The target is an Hpt domain-containing protein from Alphaproteobacteria, possibly a single domain of it: MSMQSAGEPSMGTASPGSSRPIDLVHLSRYTLGNRSLENELLGLFRNQADVYLARLDDAADDREWKNAAHSLKGSARGLGAWALADIAEEAERLAPGDARDDVKSRIRAAIASVNAFIDSFMEA

The starting binder is a nanobody (VHH) of 116 residues: QLQLVESGGGLVQAGGSMRLSCAASGSIDLNFVGWHRQAPGKQRELVAAIIGGGTNADDSVKGRFTISRDNTKNTVYLQMNSLKVEDTAVYYCARLNVDNLEYDYWGQGTQVTVSS

Modelled complex:
């Protein structure tokens, strides 16, 4: 029998922001489970989050909007932030118009959830 | 064009030292490069990385392997000391694409063989 002792505490109880916004198993594929490198990658995203939002806010045309959404989608997928990646993909497909304001609000909320998780994770 | 070329591998006795070089094209950001290795019958594993200006090495080689860079030569190095037979592998350098957090561009690899 392998040792199944103290695995990670259950994440199934009611936390604000609830299920993990980042798939840590996915993230470990790029770091081979090295915690210090995971912290560096999470920190990079944490430091870039406002840049992604600013690019969406400041997009001067459809091309800049789509490029910003595409970059956010890629970074979210790499991090294993699947929910955020889905919203970014939706944003990438939107034509110019008022729906883009709504999706920016949803992206901002999803990034806040991811950032709260990163902050908590890096404190552990 | 993105290019990564590893060199410096070869045969070395256990306990010895070796330095690998990874020459990069000017468009590759040396702040986001990792050295990986693949031993016979094993999956490829990250050994040491430069990420965002910080460096680290996997716990299994910490204290023995050091990653560094020389921006004037556009080259990343892996200094390997106190080599063990278990370090025998093909060593690859790869660029970490920070836009999607993947090692998405790889060199051809250089063989390191540590004999007892």
């Amino acid at each position: 029998m392998s040792m199944q002792s103290a695995g990670e505490p259950s994440m199934g109880t009611a936390s604000p922001g609830s299920s993990r916004p980042i798939d840590l198993v996915h993230l470990s594929r790029y770091t081979l489970g090295n915690r210090s490198l995971e912290n560096e990658l999470l920190g990079l995203f944490r430091n870039q989050a406002d840049v992604y939002l600013a690019r969406l806010d400041d997009a001067a045309d459809d091309r800049e909007w789509k490029n910003a959404a595409h970059s956010l989608k890629g970074s979210a997928r790499g991090l294993g932030a699947w929910a955020l990646a889905d919203i970014a993909e939706e944003a990438e497909r939107l034509a110019p118009g008022d729906a883009r304001d709504d999706v920016k609000s949803r992206i901002r909320a999803a990034i806040a959830s991811v950032n709260a998780f990163i902050d908590s994770f890096m404190e552990a | 064009q993105l290019q990564l070329v590893e060199s410096g591998g070869g045969l070395v006795q256990a306990g010895g030292s070796m330095r690998l070089s990874c020459a990069a094209s000017g468009s590759i950001d040396l702040n986001f490069v990792g050295w990986h290795r693949q031993a016979p019958g094993k999956q490829r594993e990250l050994v040491a990385a430069i990420i965002g200006g910080g460096t680290n090495a996997d716990d299994s080689v910490k204290g023995r392997f050091t990653i560094s860079r020389d921006n004037t030569k556009n080259t990343v190095y892996l200094q390997m000391n106190s080599l063990k037979v278990e370090d025998t592998a093909v060593y690859y350098c790869a660029r970490l694409n920070v836009d999607n957090l993947e090692y998405d561009y790889w060199g051809q690899g250089t063989q390191v063989t540590v004999s007892s």

The site is mostly helical. Target residues S28 to T31 lead into a loop bearing L32 and N34, followed by a helical face presenting S36, L37, E40, L41, L44, Q48 and Y52. Another helical stretch supplies G74, S75, G78 and L79. Numbering is sequential along each chain and follows no antibody scheme.

Nothing here is measured: structures and binding outcomes alike are computational predictions. Each design is made from the best so far, called the incumbent, and compared with it. The first incumbent is the starting nanobody, which cannot be placed on the target with confidence.

The first design carries L101P in the binder's CDR3 and gives a predicted loss in affinity. Proline restricts the backbone, but neither version has a reliable position on the target, so contacts cannot explain the loss. The starting nanobody remains the incumbent.

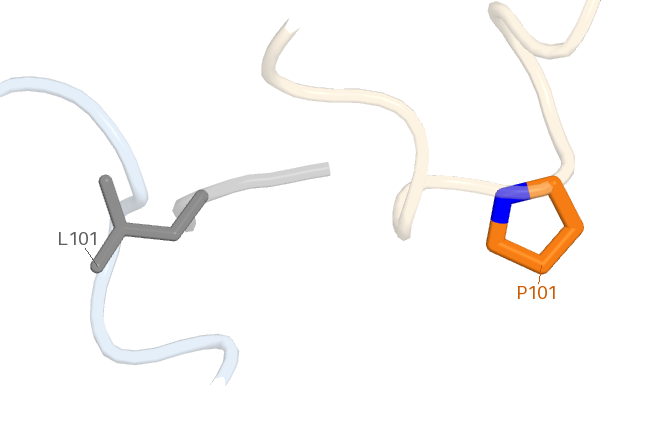
L101P, with the old binder laid onto the new pose, shows the old side chain in gray and the new in orange; target residues, blue in close-ups, are too distant to appear here. Here and below, any dashes link polar atoms that lie close in one sampled model; some don't hold up in repeat predictions, and the text doesn't count them.

For F32L in CDR1 together with L101E, the verdict is likely worse binding. One replacement removes an aromatic ring and the other puts a charge in place of a hydrocarbon. The binding geometry is still uncertain, and neither can be blamed alone. Both are dropped.

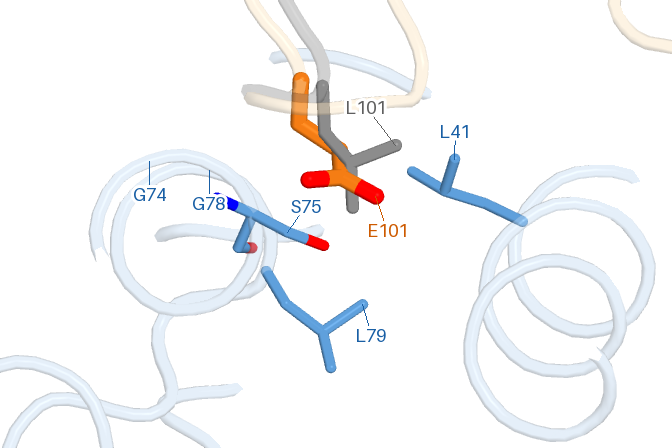
L101E is shown with target residues L41, G74, S75, G78 and L79.

The CDR3 pair D99S and N100T is predicted to be roughly neutral for binding. Exchanging a carboxylate and an amide for small hydroxyl-bearing side chains keeps this stretch polar, and no well-defined interface emerges. The incumbent is unchanged.

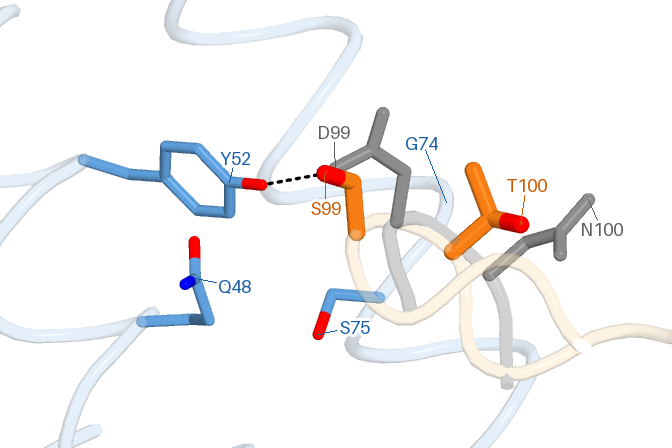
D99S and N100T appear with target residues Q48, Y52, G74 and S75.

With D99Y and Y103W built into CDR3, the target is expected to find the nanobody a tighter partner. For the first time the model settles on a binding geometry. Binder Y99 lies against target Q48 while its backbone hydrogen-bonds to S75, and binder W103 rests on target Y30. Broad aromatic faces can bury much surface with few rotatable bonds to immobilize, which may help seat the loop. The replacements arrive together and share the credit, and this design becomes the incumbent.

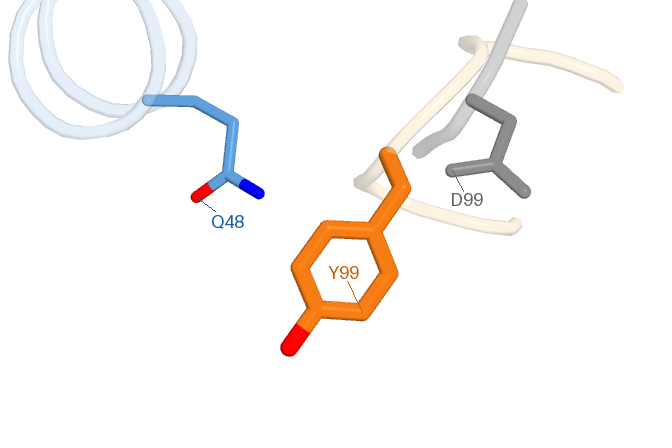
D99Y is shown beside target Q48.

For N56M in CDR2, we expect binding to be much weaker than the incumbent's. Binder N56 lies against the target's loop at L32 and N34 and hydrogen-bonds to the backbone of L32. Methionine is longer and lacks the amide, and with it the nanobody can no longer be placed reliably. The loop seems to suit a short polar partner, and N56 stays.

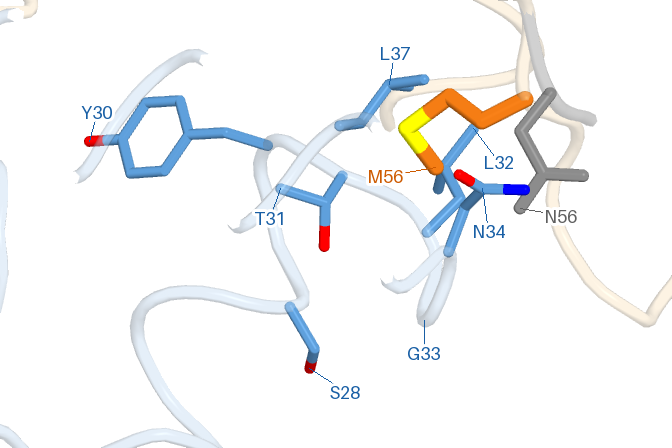
N56M, laid onto the earlier design's pose, is shown with target residues including T31, L32, N34 and L37.

The design with V98E in CDR3 shows a computed loss in affinity. In the incumbent, V98 makes a hydrophobic contact with target L44; with glutamate, the arrangement of the complex becomes doubtful. A carboxylate set against leucine would shed water without gaining a polar partner, a plausible reason for the loss. Valine is retained.

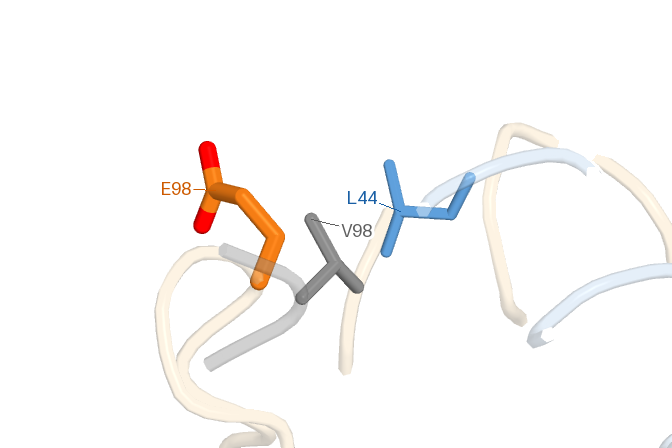
V98E is shown beside target L44.

In short, I51L in CDR2 likely means worse binding. Binder I51 nestles against target L37 and L41, whereas the leucine design has no dependable placement. The two side chains are isomers of similar hydrophobicity, so the difference probably lies in shape: isoleucine branches next to the backbone, leucine one carbon farther out. The incumbent keeps I51.

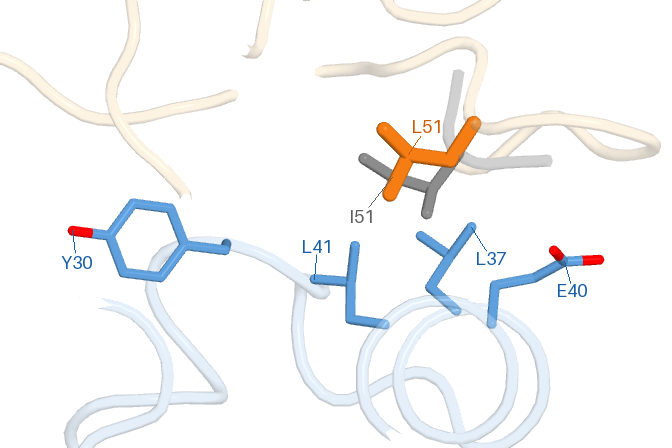
I51L appears among target residues Y30, L37, E40 and L41.

The D58N replacement in CDR2 is about neutral for predicted binding. Aspartate only grazes target L32, and asparagine does the same. The charge appears to matter little at so marginal a contact, and the replacement is not carried forward.

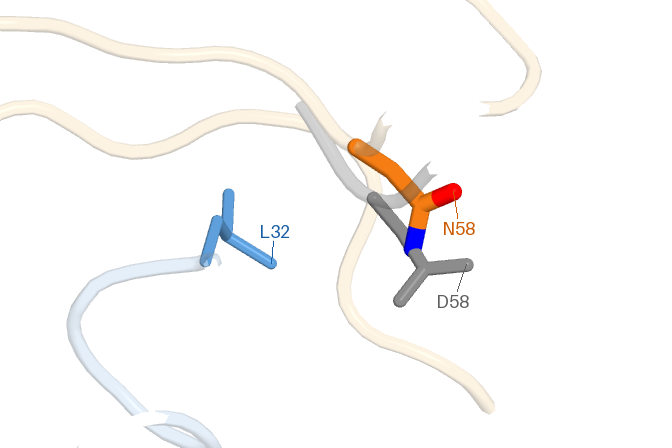
D58N is shown beside target L32.

If G52L is introduced into CDR2, the target is predicted to find the nanobody a looser partner. Binder G52 just brushes target E40, and with leucine there the interface is no longer well defined. A glycine with little contact need not mark spare room: it may permit a close approach, or a backbone conformation that other residues resist. G52 stays.

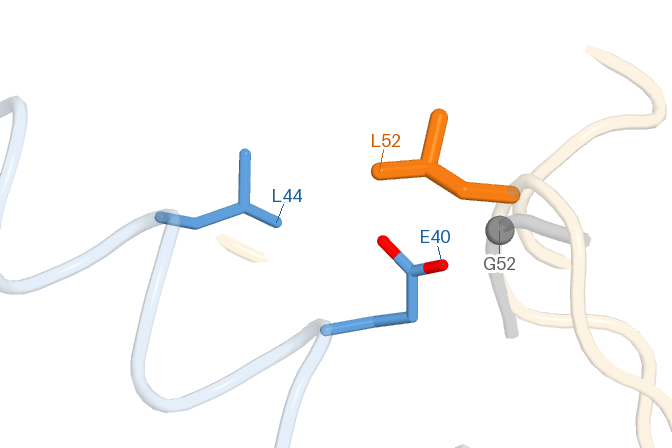
G52L is shown with target residues E40 and L44.

For N56S, binding is expected to be stronger than the incumbent's. Serine keeps the packing against target L32 and N34 but gives up the hydrogen bond to the L32 backbone, so the contacts alone do not explain the gain. Read alongside N56M, the result suggests that a compact polar side chain fits this loop more easily, even at the price of a hydrogen bond. The S56 design becomes the incumbent.

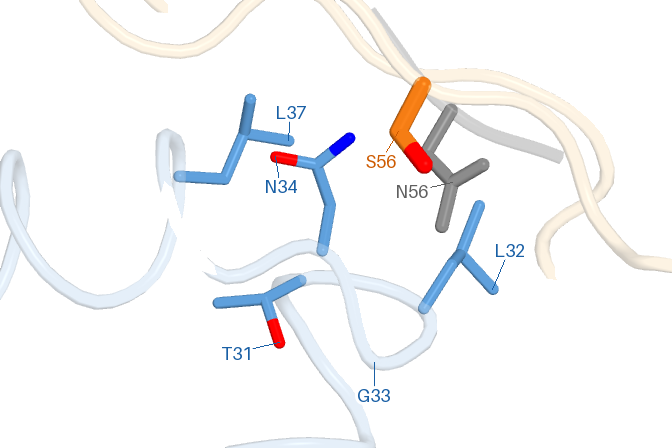
N56S appears with target residues T31, L32, G33, N34 and L37.

Combining I51F with S56H brings a large predicted loss in affinity. The incumbent sets I51 against target L37 and L41, and S56 against L32 and N34. With rings at both binder positions, no trustworthy complex is found. Crowding would agree with the earlier results at these positions, although the share of each replacement is unknown. Neither is kept.

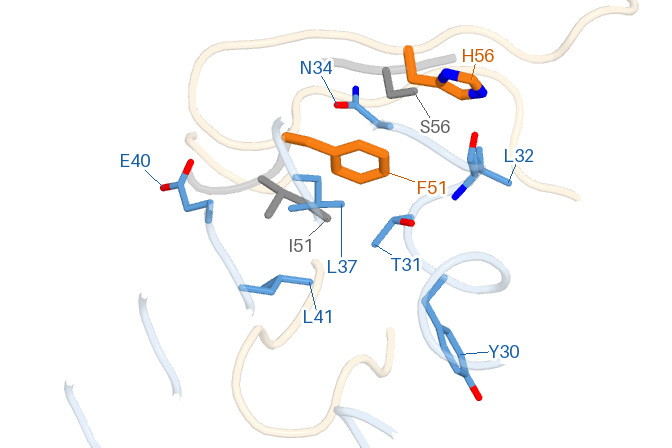
I51F and S56H are shown with target residues including Y30, L32, N34, L37 and L41.

For L101P, now made in the current incumbent, the verdict is likely better binding. Binder L101 contacts target Y30, L41, G78 and L79, and its backbone hydrogen-bonds to Y30. Proline preserves that bond and the packing with Y30 and G78, while trading the two leucines for S75. CDR2 adjusts as well: binder I51 gains target T31 and E40, and binder S56 leaves L32 and forms a hydrogen bond to N34.

Glycine in a helix leaves a shallow surface that a compact ring can approach closely, and proline may also steady CDR3. The same replacement was unfavorable in the starting nanobody, so any such benefit seems to depend on the replacements adopted since. This design becomes the incumbent.

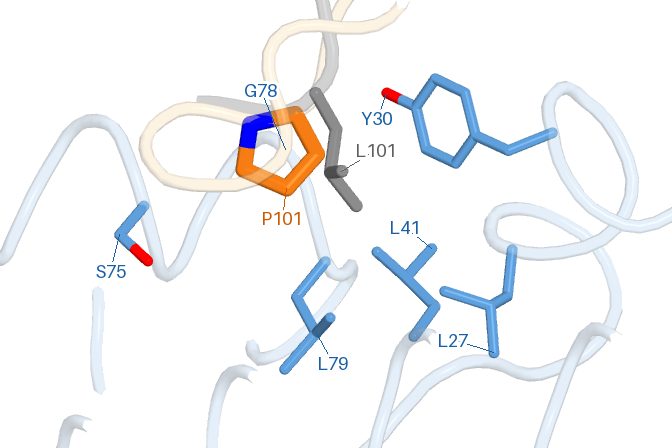
L101P is shown among target residues L27, Y30, L41, S75, G78 and L79.

The double reversion P101L and W103Y hurts predicted binding. Leucine regains target L41 and L79 and loses S75. Binder W103 lies on target Y30 and, in this incumbent, hydrogen-bonds to the backbone of R29; tyrosine loses the bond and scarcely reaches Y30. Elsewhere, binder I51 parts from target Y30 and E40, and S56 loses its bond to target N34. The indole's breadth and NH donor plausibly matter, but the pair does not isolate them. The incumbent stands.

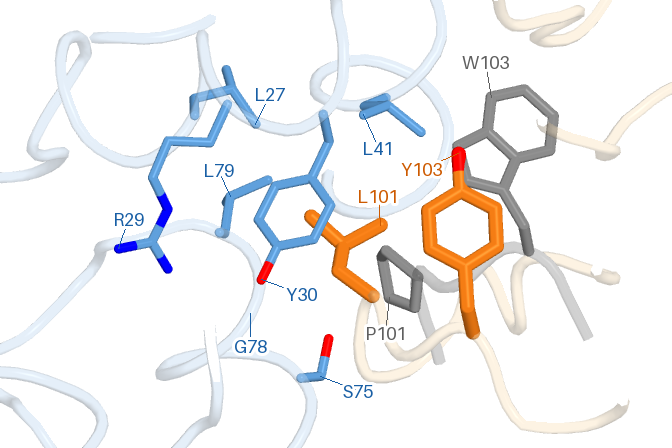
P101L and W103Y appear with target residues including R29, Y30, L41, S75 and L79.

Given P101H, the nanobody is expected to be a far looser partner for the target. Proline fits against target Y30, S75 and G78, whereas the histidine design cannot be positioned with any certainty. A larger, polar ring may be hard to accommodate so near the helix, and it removes proline's backbone restraint. P101 is retained.

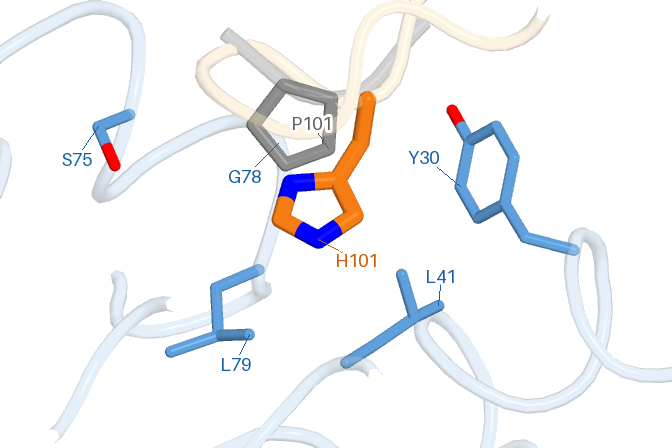
P101H is shown with target residues Y30, L41, S75, G78 and L79.

For A49V in CDR2, we expect weaker binding than the incumbent's. Both side chains make only glancing contact with target Y30, L32 and L37. The differences lie elsewhere, in hydrogen bonds lost between the binder's G53 backbone and target E40, binder S56 and target N34, and binder W103 and the target's R29 backbone. The added bulk may shift how the nanobody sits, disturbing bonds that need precise geometry. Alanine stays.

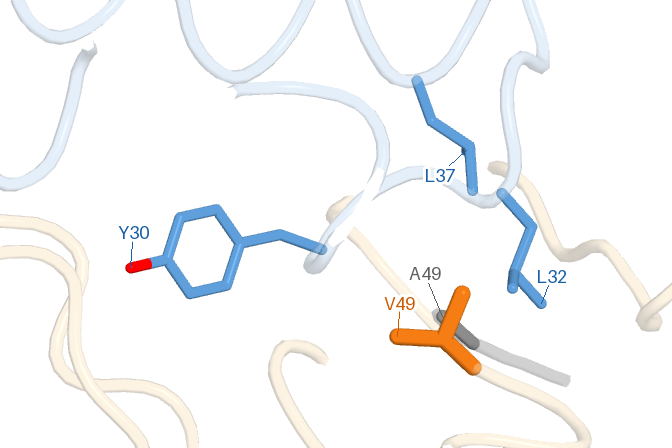
A49V appears with target residues Y30, L32 and L37.

The W103K design gives a large computed loss in affinity. Tryptophan offers both a flat face to target Y30 and a hydrogen bond to the R29 backbone. Lysine finds no lasting contact, and the nanobody is modelled in a different orientation. A flexible, charged chain apparently cannot stand in for the indole, even though it too can donate hydrogen bonds. W103 is kept.

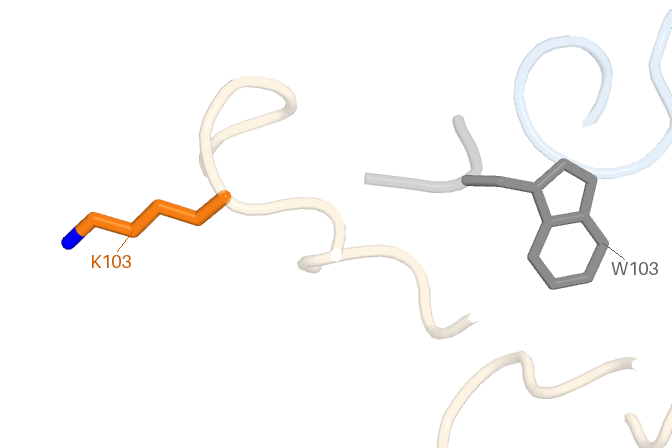
W103K is shown with the old binder laid onto the new pose and no target residue near enough to draw.

For G52A in CDR2 with L96F in CDR3, the outlook is likely much worse binding. In the incumbent, G52 skims target E40 and L96 presses against Y30; after both are enlarged, the binding geometry is unresolved. The methyl group could disturb CDR2, as leucine may have done, or the phenyl ring could crowd Y30. The two cannot be separated, and both are discarded.

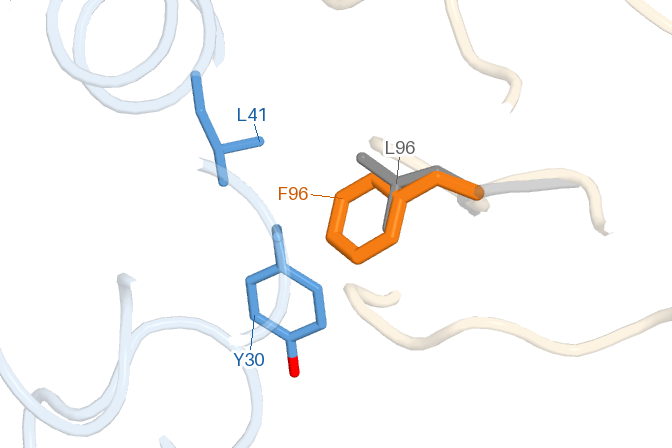
L96F, laid onto the earlier design's pose, is shown with target Y30 and L41.

The P101T replacement sharply hurts predicted binding. Threonine retains the backbone hydrogen bond to target Y30 and the packing with Y30 and G78, and even adds a hydrogen bond to the G78 backbone. However, its contact with S75 lapses, binder I51 withdraws from target Y30 and E40, and binder S56 loses its bond to N34. The same CDR2 losses accompanied the double reversion, which suggests that proline supports the seating of the whole interface in a way one new local bond cannot replace. Proline stays.

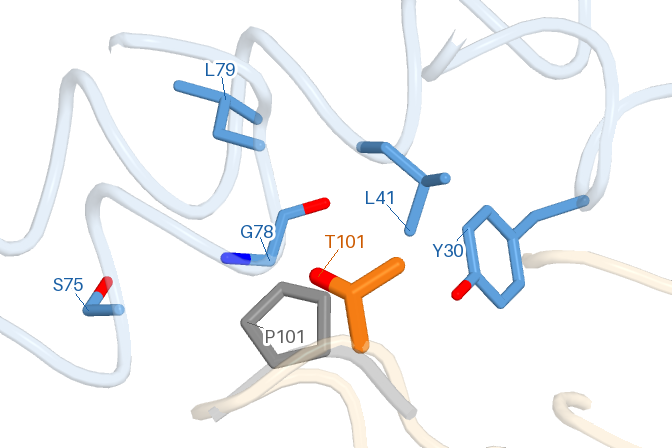
P101T appears among target residues Y30, L41, S75, G78 and L79.

With G54S in CDR2, the target is predicted to find the nanobody a tighter partner. Glycine lies at the fringe of target S36, L37 and E40. Serine makes fuller contact with S36 and E40 and hydrogen-bonds to E40. A small hydroxyl-bearing side chain suits this polar patch, probably because it reaches the carboxylate while adding little bulk. The replacement is adopted.

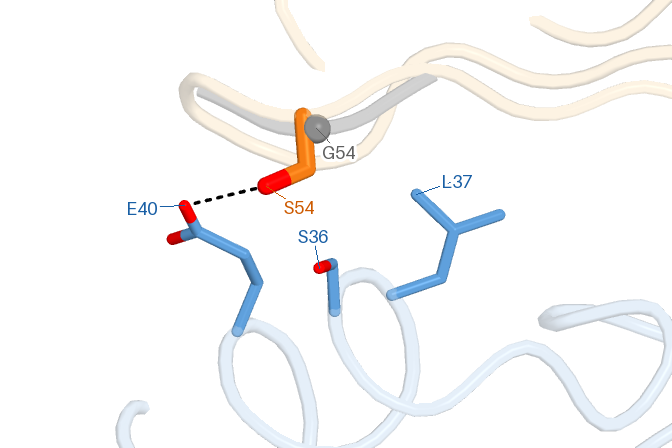
G54S is shown with target residues S36, L37 and E40.

This last design is the best overall. It carries G54S, N56S, D99Y, L101P and Y103W, has a confidently modelled interface, and is predicted to bind far better than the starting nanobody.

Its sequence is: QLQLVESGGGLVQAGGSMRLSCAASGSIDLNFVGWHRQAPGKQRELVAAIIGGSTSADDSVKGRFTISRDNTKNTVYLQMNSLKVEDTAVYYCARLNVYNPEWDYWGQGTQVTVSS

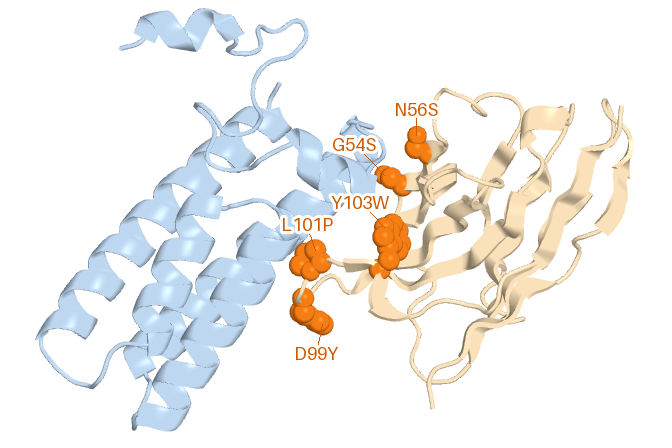
The final complex shows the target in pale blue and the binder in pale orange, with side chains that differ from the start as orange spheres.

The predictions favor a binder that surrounds target Y30 and covers the neighboring leucines. Framework L46, I51 of CDR2, and L96, P101 and W103 of CDR3 all meet Y30. Position 103 is best served by tryptophan, which also bonds to the target's R29 backbone. Once the rest of the interface is in place, position 101 favors proline, close against target S75 and G78. Binder I51 provides a branched hydrophobe for target L37 and L41, V98 another for L41 and L44, and binder F32 adds cover for L44. The aromatic Y99, whose benefit is seen only together with W103, rests on target Q48, while binder N100 meets G74.

At the polar edge, the predictions favor small hydrogen-bonding residues in CDR2: serine at 56 for target N34, and serine at 54 with the G53 backbone for target E40. The charge at binder position 58 appears dispensable. They disfavor added bulk at 49, 52 and 56, a change of shape at 51, glutamate at 98, histidine or threonine at 101, and lysine at 103. A replacement is best judged across the whole interface, since a new bond in one loop can come with the loss of contacts in another.